Scientist: The target is an ASCH domain-containing protein from an unclassified Streptomyces.

Target sequence: MNSQSLYFHPDYLDAVRAGRKTTTVRFRDPVEAGPVSLVFELDEEVVLPGVVTQVTEKTVARLSDVDARADGFRDLAELHDRLRYHYPDIGPADTITVVHFRPVR

Starting minibinder: SIEEDKEELRRLFAAVNGKKPKFYRVDRTLQRLADRIEELAPNSREARRLVRAYRRLGAELRRLANQWGSAKTDKEKAEVIDAFREVGRRFAAQ

Predicted complex (target, then binder):
């Protein structure tokens, strides 16, 4: 298999489909630009074809409300809460990857 | 309930026979279990320790899901399955 997949918590499916979530923040998880399958493991697996358009890095401390809204959240406080939920050991000095993606129509 | 979630987790960890593990289903059930424990005993140090352990196992599962998606060979996929089974052993040891 030569394709890349990005797995998402099923709660994000609607936001991704609606274009409200155009980034995903990853920690210690290398991601490459290019074609990707966007995978949501509901009761049955939902797969959307997509593309990773850009991969950037910054520390958690450098995240902003703009980053949070691109990630599908209301504000930075919500993004921080979800990062700690997903990565319980993450701290402000840790480097994260901001993965920019979109579904292919 | 807590016991229903634990039994579902045991079943999900046991069901891997060379097929793609259900990474996010296991993660979702783990987080539901952790949320229930946190709700039941919010001031217990032991409950908080257990909740953190389950959150860490979930983070590992999400990492493994992406590794599965990036795996190029059957050997790489088998390594992800081995790591998934180790997460199951860590869960059972809690």
């Amino acid at each position: 298999m030569n394709s890349q997949s990005l797995y998402f918590h099923p709660d994000y499916l609607d936001a991704v489909r609606a274009g409200r979530k155009t980034t995903t923040v990853r920690f210690r998880d290398p991601v490459e630009a290019g074609p990707v399958s966007l995978v949501f493991e509901l009761d049955e697996e939902v797969v959307l074809p997509g593309v990773v358009t850009q991969v950037t890095e910054k520390t958690v401390a450098r995240l902003s409300d703009v980053d949070a809204r691109a990630d599908g959240f209301r504000d930075l406080a919500e993004l921080h809460d979800r990062l700690r939920y997903h990565y319980p050991d993450i701290g402000p000095a840790d480097t994260i990857t901001v993965v920019h993606f979109r579904p292919v129509r | 309930s807590i016991e229903e979630d634990k039994e579902e987790l045991r079943r999900l960890f046991a069901a891997v026979n060379g097929k793609k593990p259900k990474f996010y289903r296991v993660d979702r059930t783990l987080q539901r279990l952790a949320d229930r424990i946190e709700e039941l005993a919010p001031n217990s140090r032991e409950a908080r320790r257990l909740v953190r352990a389950y959150r860490r196992l979930g983070a590992e599962l999400r990492r493994l899901a992406n590794q599965w998606g990036s795996a190029k060979t059957d050997k790489e996929k088998a390594e992800v399955i081995d790591a998934f089974r180790e997460v199951g052993r860590r869960f059972a040891a809690q």

All structures and binding outcomes here come from computer predictions, not from measurements.

What does Q31L+D35Q do to the binder? In helix 2, Q31 rests against the target's Y85, and D35 only grazes it.

Colleague: The pair is predicted to be harmful, so the start remains the running best. No reliable binding pose emerges. Polar side chains or a negative charge may matter here, but the two mutations can't be separated.

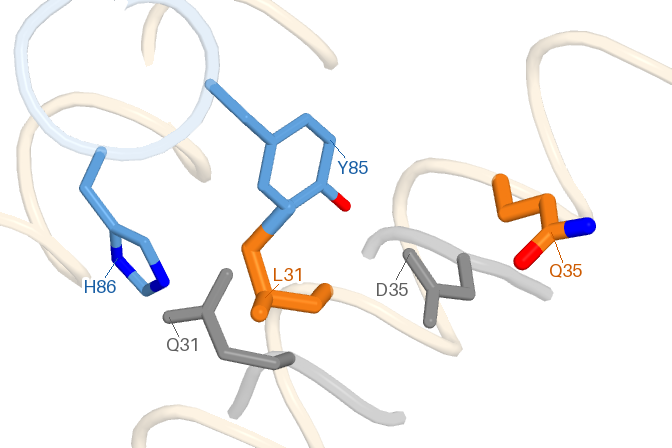
Q31L+D35Q near target Y85 and H86, with old side chains gray, new ones orange and target residues blue. In every panel, a dashed line is a polar contact in that particular model; the text goes by what most predictions agree on, which may be fewer bonds.

Scientist: And Q31G+S70M+K72F? Besides Q31, that replaces S70 in helix 3 and K72 in a loop, which brush the target's Q4 and N2 respectively.

Colleague: It ranks lower, with an uncertain placement. Glycine leaves no side chain to meet target Y85 and tends to loosen helices, though the added hydrophobic bulk could also contribute.

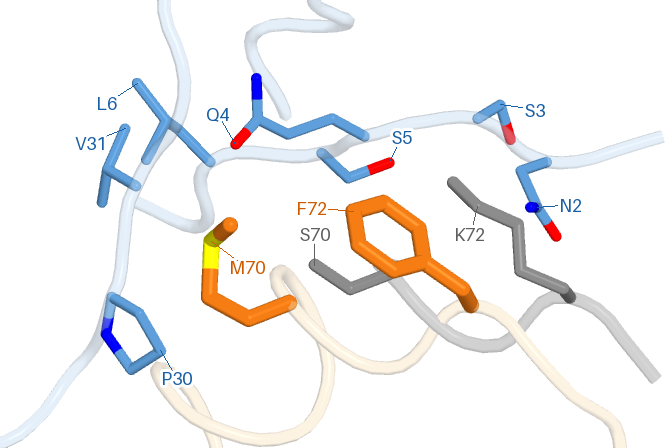
S70M and K72F with target N2, S3, Q4 and S5.

Scientist: What about Y24W+R55L? Y24, in helix 2, lies against target Y7, F8, H9 and E41, and makes a backbone hydrogen bond to E41. R55, in helix 3, leans on target Y85 and P88.

Colleague: That is a predicted loss, without a dependable pose. Leucine may lack the reach or charge of R55, but this design can't show what tryptophan contributes.

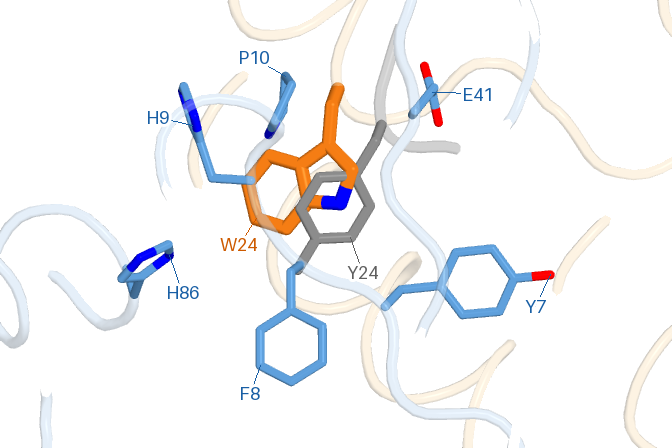
Y24W with target Y7, F8, H9 and E41.

Scientist: Take R62K+A65G, both in helix 3. R62 sits against target H86, hydrogen-bonding to its side chain and backbone, while A65 skims target Y7.

Colleague: It is computed to be unfavorable, and the docking is unclear. Lysine keeps the charge but lacks arginine's flat, branched hydrogen-bonding group. That could matter, as could a glycine within the helix.

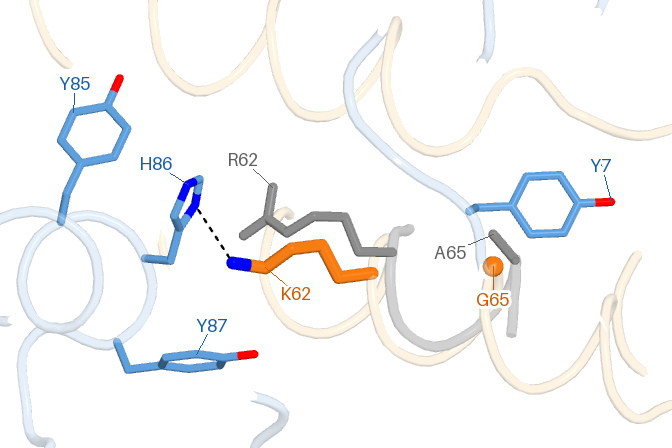
R62K+A65G with target Y7, Y85, H86 and Y87.

Scientist: How does F23N+Y24W fare? F23, next to Y24 in helix 2, also makes a backbone hydrogen bond to target E41.

Colleague: It ranks lower and gives no trustworthy pose. Asparagine has the same backbone groups, so the contacts don't explain this. Perhaps phenylalanine helps hold this stretch of the binder in shape.

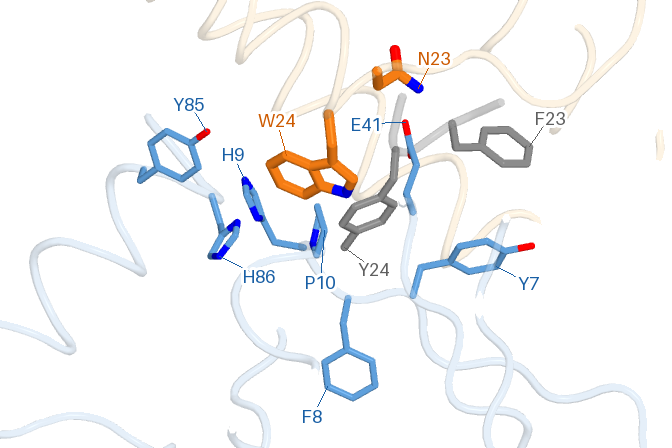
F23N+Y24W with target Y7, H9, E41 and H86.

Scientist: Next is R25L+A65E+K77L. R25, in helix 2, bonds through its backbone to target E41. A65 is at the edge of target Y7, and K77, in helix 4, has no lasting contact.

Colleague: The predicted effect is harmful, and the binder finds no clear position. Together these mutations make it more negative, which may suit the target's acidic loop around E41 and D43 poorly.

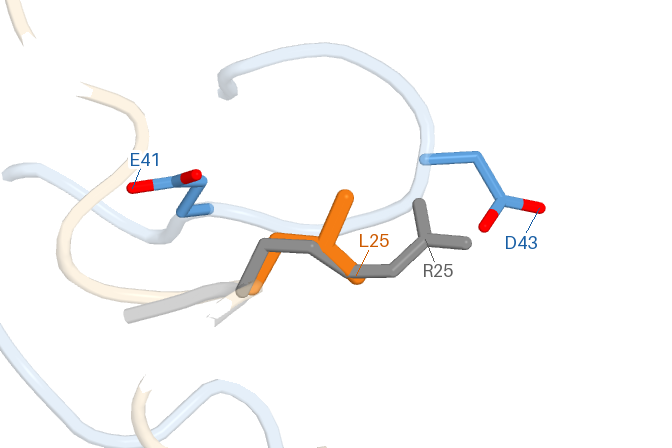
R25L laid onto the earlier pose, with target E41 and D43.

Scientist: What of R55K+A65F+A71Y? R55 meets target Y85 and P88, A65 hardly reaches target Y7, and A71, in a loop, makes no consistent contact.

Colleague: Another predicted loss, with the pose unresolved. Keeping a positive charge at 55 isn't enough in this combination, and phenylalanine at 65 might crowd the target's strand around Y7.

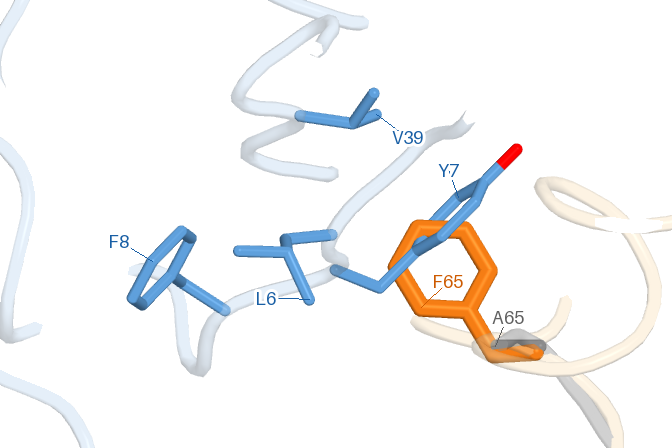
A65F laid onto the earlier pose, with target L6, Y7, F8 and V39.

Scientist: And K22M+R55Q? This pairs the same arginine with K22, a loop residue lying against target E41.

Colleague: It ranks lower, and no convincing complex forms. Both mutations remove a positive charge, so weaker attraction to the target's acidic residues is a plausible cause.

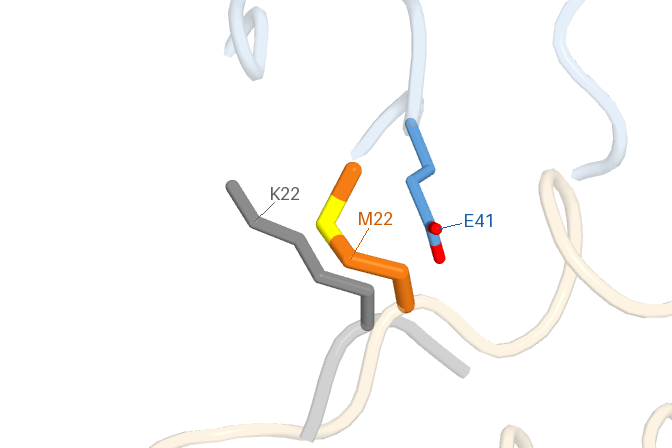
K22M with target E41.

Scientist: Consider Y24L+N66F+G69L. Y24 covers target Y7 through H9. In helix 3, N66 hydrogen-bonds to target R26 and D29, and G69 passes lightly by target S3, Q4 and S5.

Colleague: This is computed to be unfavorable, with no settled pose. Leucine offers less surface than tyrosine, phenylalanine can't make asparagine's side-chain hydrogen bonds, and position 69 may have little room. Any of these could be responsible.

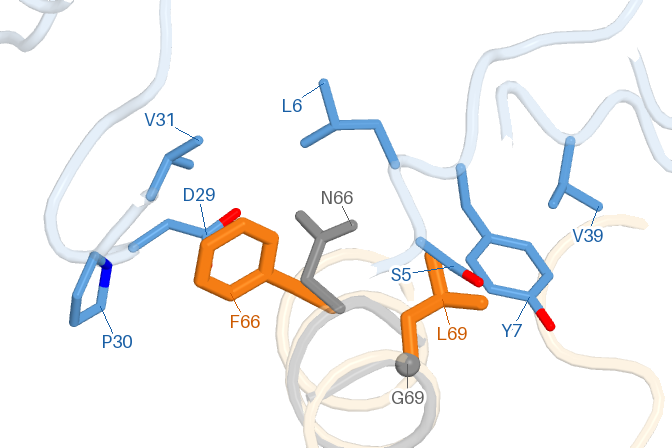
N66F and G69L laid onto the earlier pose, with target S5, Y7 and D29.

Scientist: What happens with K20R+Y24W? K20, in a loop, forms a salt bridge with target E45, and Y24 sits on the target's Y7, F8, H9 and E41.

Colleague: That is a large predicted gain, and it becomes the running best. R20 lies against target Y7 and E41, hydrogen-bonds to Y7, and forms salt bridges with E41 and E45. W24 keeps tyrosine's contacts and also reaches target Y85 and H86, so its larger ring plausibly links two patches of the surface.

The pose shifts as well. Binder K22 and R25 engage target D43, and binder D27 hydrogen-bonds to target Y85. Meanwhile, binder R56, R62 and N66 lose bonds to the target's D89, H86 backbone and D29, respectively.

Scientist: So is tryptophan responsible?

Colleague: We can't say. Y24W ranks lower when paired with R55L or F23N, and K20R hasn't appeared alone. The credit belongs to the pair, and both carry forward.

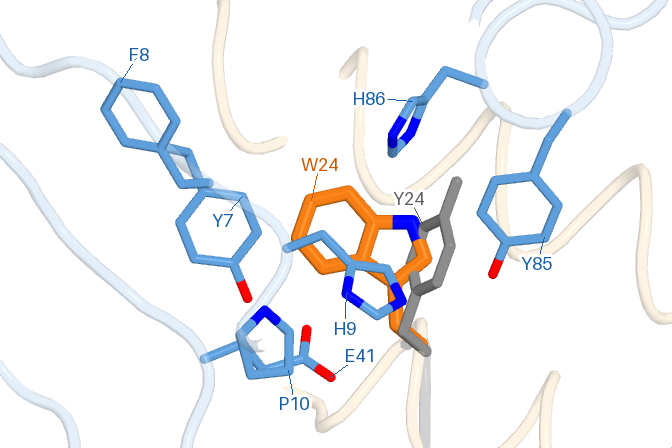
Y24W with target Y7, H9, E41, Y85 and H86, the old binder laid onto the new pose.

Scientist: On that running best, what does R25Q+S70G+E76A do? R25 has its backbone bond to target E41 and a salt bridge with target D43. S70 now hydrogen-bonds to target D29, and E76, in helix 4, has no regular partner.

Colleague: It is predicted to be helpful, and all three mutations join the running best. Q25 trades the salt bridge for hydrogen bonds to the backbone of target E41 and L42, which suggests that a neutral amide fits this loop well. G70 and A76 make no lasting contact, though they may contribute indirectly. Binder K22 settles against target E41, while R20 gives up its bonds to target Y7 and E45.

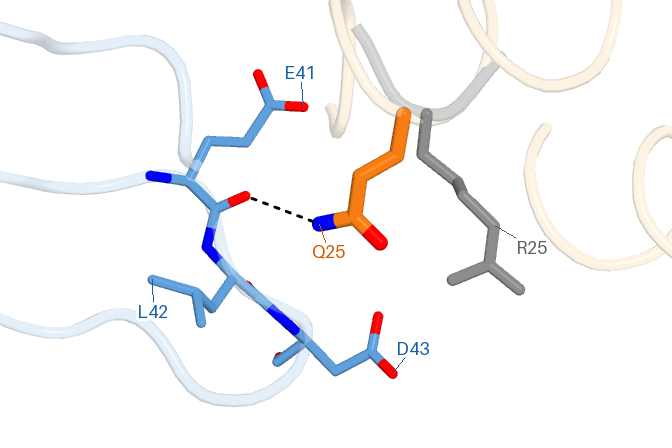
R25Q with target E41, L42 and D43.

Scientist: How about F23L+W24S+R62D? F23 bonds to target E41, and W24 spans target Y7 through P10, E41, Y85 and H86. R62 now rests on target Y85 and hydrogen-bonds to its backbone.

Colleague: It ranks far lower, with no credible pose. Serine probably leaves a gap where tryptophan sat, and aspartate can't donate arginine's hydrogen bond. F23L may add to the cost.

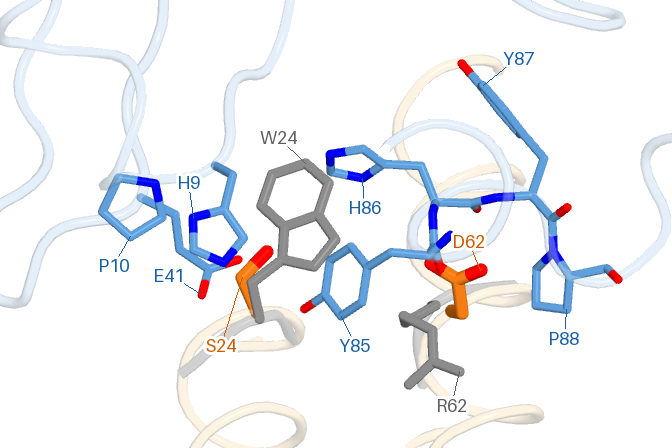
W24S and R62D laid onto the earlier pose, with target H9, E41, Y85 and H86.

Scientist: And R20K+K22E? R20 lies along target Y7 and forms a salt bridge with target E41, while K22 touches target E41 and D43.

Colleague: The predicted loss is large, and the placement is uncertain. Glutamate at 22 would face acidic neighbours and likely be repelled. That keeps us from judging the return to lysine at 20 separately.

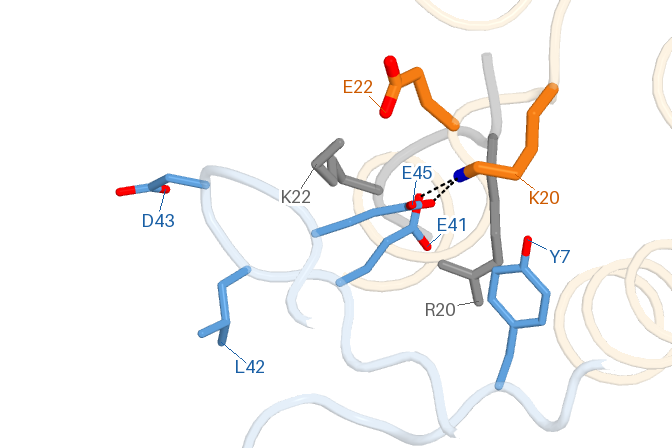
R20K+K22E with target Y7, E41, D43 and E45.

Scientist: What about F23H+A59P? F23 has its backbone bond to target E41, and A59, in helix 3, nestles against target P88.

Colleague: It is computed to be strongly unfavorable. H23 adds contact with target Y7 and a further hydrogen bond to E41, and P59 meets target H86 and Y87. But the pose shifts, taking W24 off target Y85 and H86, and K22 off target D43. Proline may distort the helix, and the new contacts apparently don't compensate.

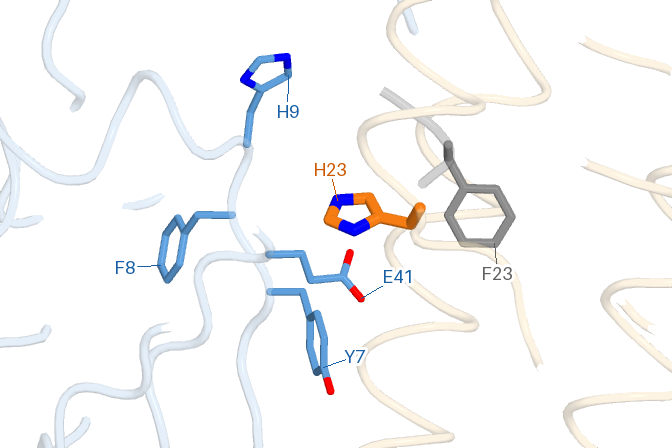
F23H with target Y7, F8, H9 and E41.

Scientist: Then F23Y+A59Q+R62H? These replace the binder residues touching target E41, P88 and Y85, respectively.

Colleague: That is predicted to be very harmful, and no reliable pose results. Glutamine may fit less neatly beside target P88, and histidine lacks arginine's reach. The contacts say little about tyrosine's part.

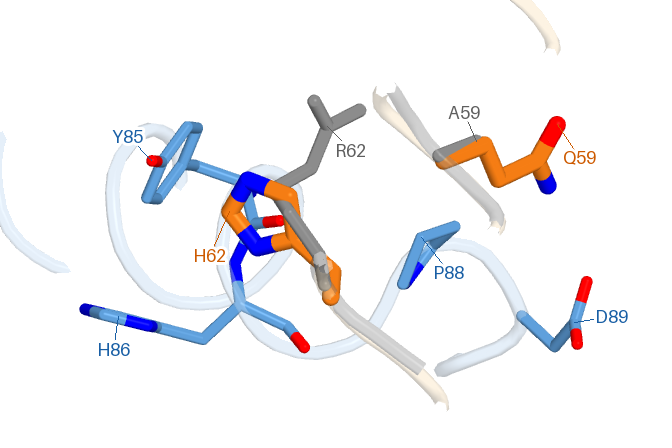
A59Q and R62H laid onto the earlier pose, with target Y85, H86 and P88.

Scientist: What does K22R+A53E+N66L give? K22 sits by target E41 and D43, and A53, in helix 3, has no persistent contact. N66 now hydrogen-bonds to the backbone of target H86 and touches target Y87.

Colleague: It ranks much lower, with the docking unresolved. Leucine, like phenylalanine earlier, can't supply a side-chain hydrogen bond at 66. That is a possible cause, though neither mutation comes alone.

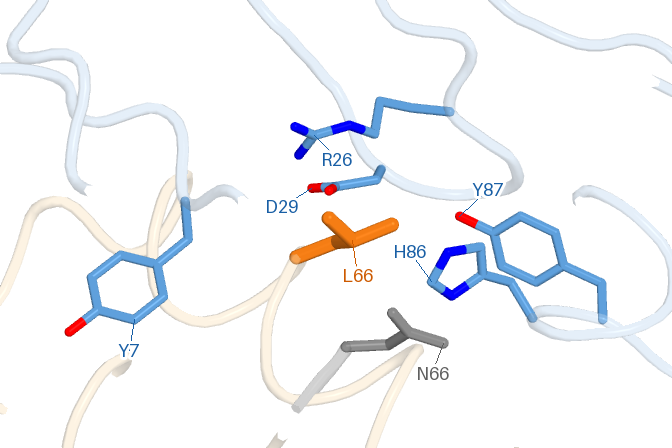
N66L with target R26, D29, H86 and Y87.

Scientist: And Q25R+R62G? Q25 bonds to the backbone of target E41 and L42, and R62 to that of target Y85.

Colleague: A large predicted loss. R25 regains its salt bridge with target D43, but G62 only brushes target H86. The pose shifts, and W24 leaves target Y85 while binder R63 leaves target P88. Since R25 is also present in an earlier running best, losing R62 seems the likelier main cause.

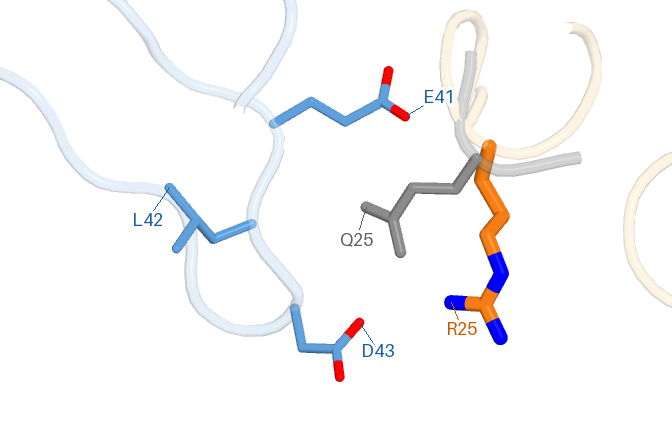
Q25R with target E41, L42 and D43.

Scientist: What about K22R+A59S? K22 lies against target E41 and D43, and A59 against target P88.

Colleague: It is computed to be highly unfavorable. R22 stays on target E41 and hydrogen-bonds to the backbone of D43, but S59 scarcely meets target P88. Although R20 recovers its bonds to target Y7 and E45, Q25 loses its bond to target L42, and R63 slips off P88. Even these conservative mutations seem to disturb the fit at both loops.

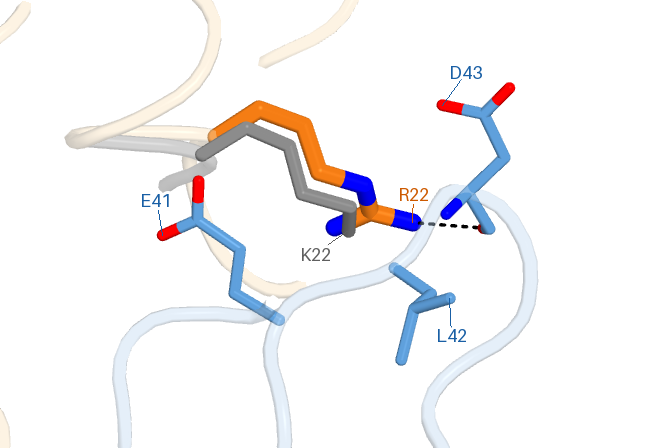
K22R with target E41, L42 and D43.

Scientist: Which design is best overall?

Colleague: The one carrying K20R+Y24W+R25Q+S70G+E76A. It ranks far higher than the start, and its interface is predicted with confidence.

Final sequence: SIEEDKEELRRLFAAVNGKRPKFWQVDRTLQRLADRIEELAPNSREARRLVRAYRRLGAELRRLANQWGGAKTDKAKAEVIDAFREVGRRFAAQ

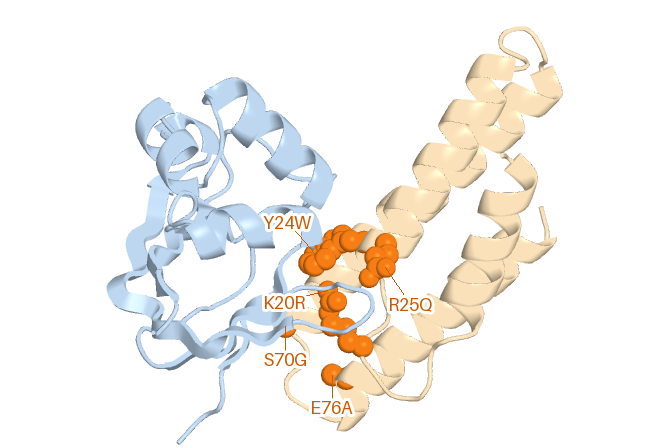
The final complex, with the target pale blue, the binder pale orange and side chains that differ from the start as orange spheres.

Scientist: So what does this target want from a binder?

Colleague: The predictions favor tryptophan at binder position 24, spanning the target's Y7 through P10, E41, Y85 and H86, together with arginine at 20 against target Y7 and E41. Along the target's acidic loop, they favor lysine at 22, backbone hydrogen bonds from positions 23 through 25 to E41, and glutamine at 25 bonding to the loop's backbone. Every design that replaces F23 ranks lower.

For the target's stretch from Y85 to D89, they favor polar binder residues that both touch and bond: D27 and R62 with Y85, N66 with H86 and Y87, and R63 with P88 and D89. A small, nonpolar A59 fits against target P88, and binder W68 gives further cover to target Y7.

They argue against negative charge at 22, a smaller side chain at 24, proline at 59, replacing R62, and hydrophobic residues at 66. Since every design combines mutations, each of these preferences is an inference, and actual binding remains unknown.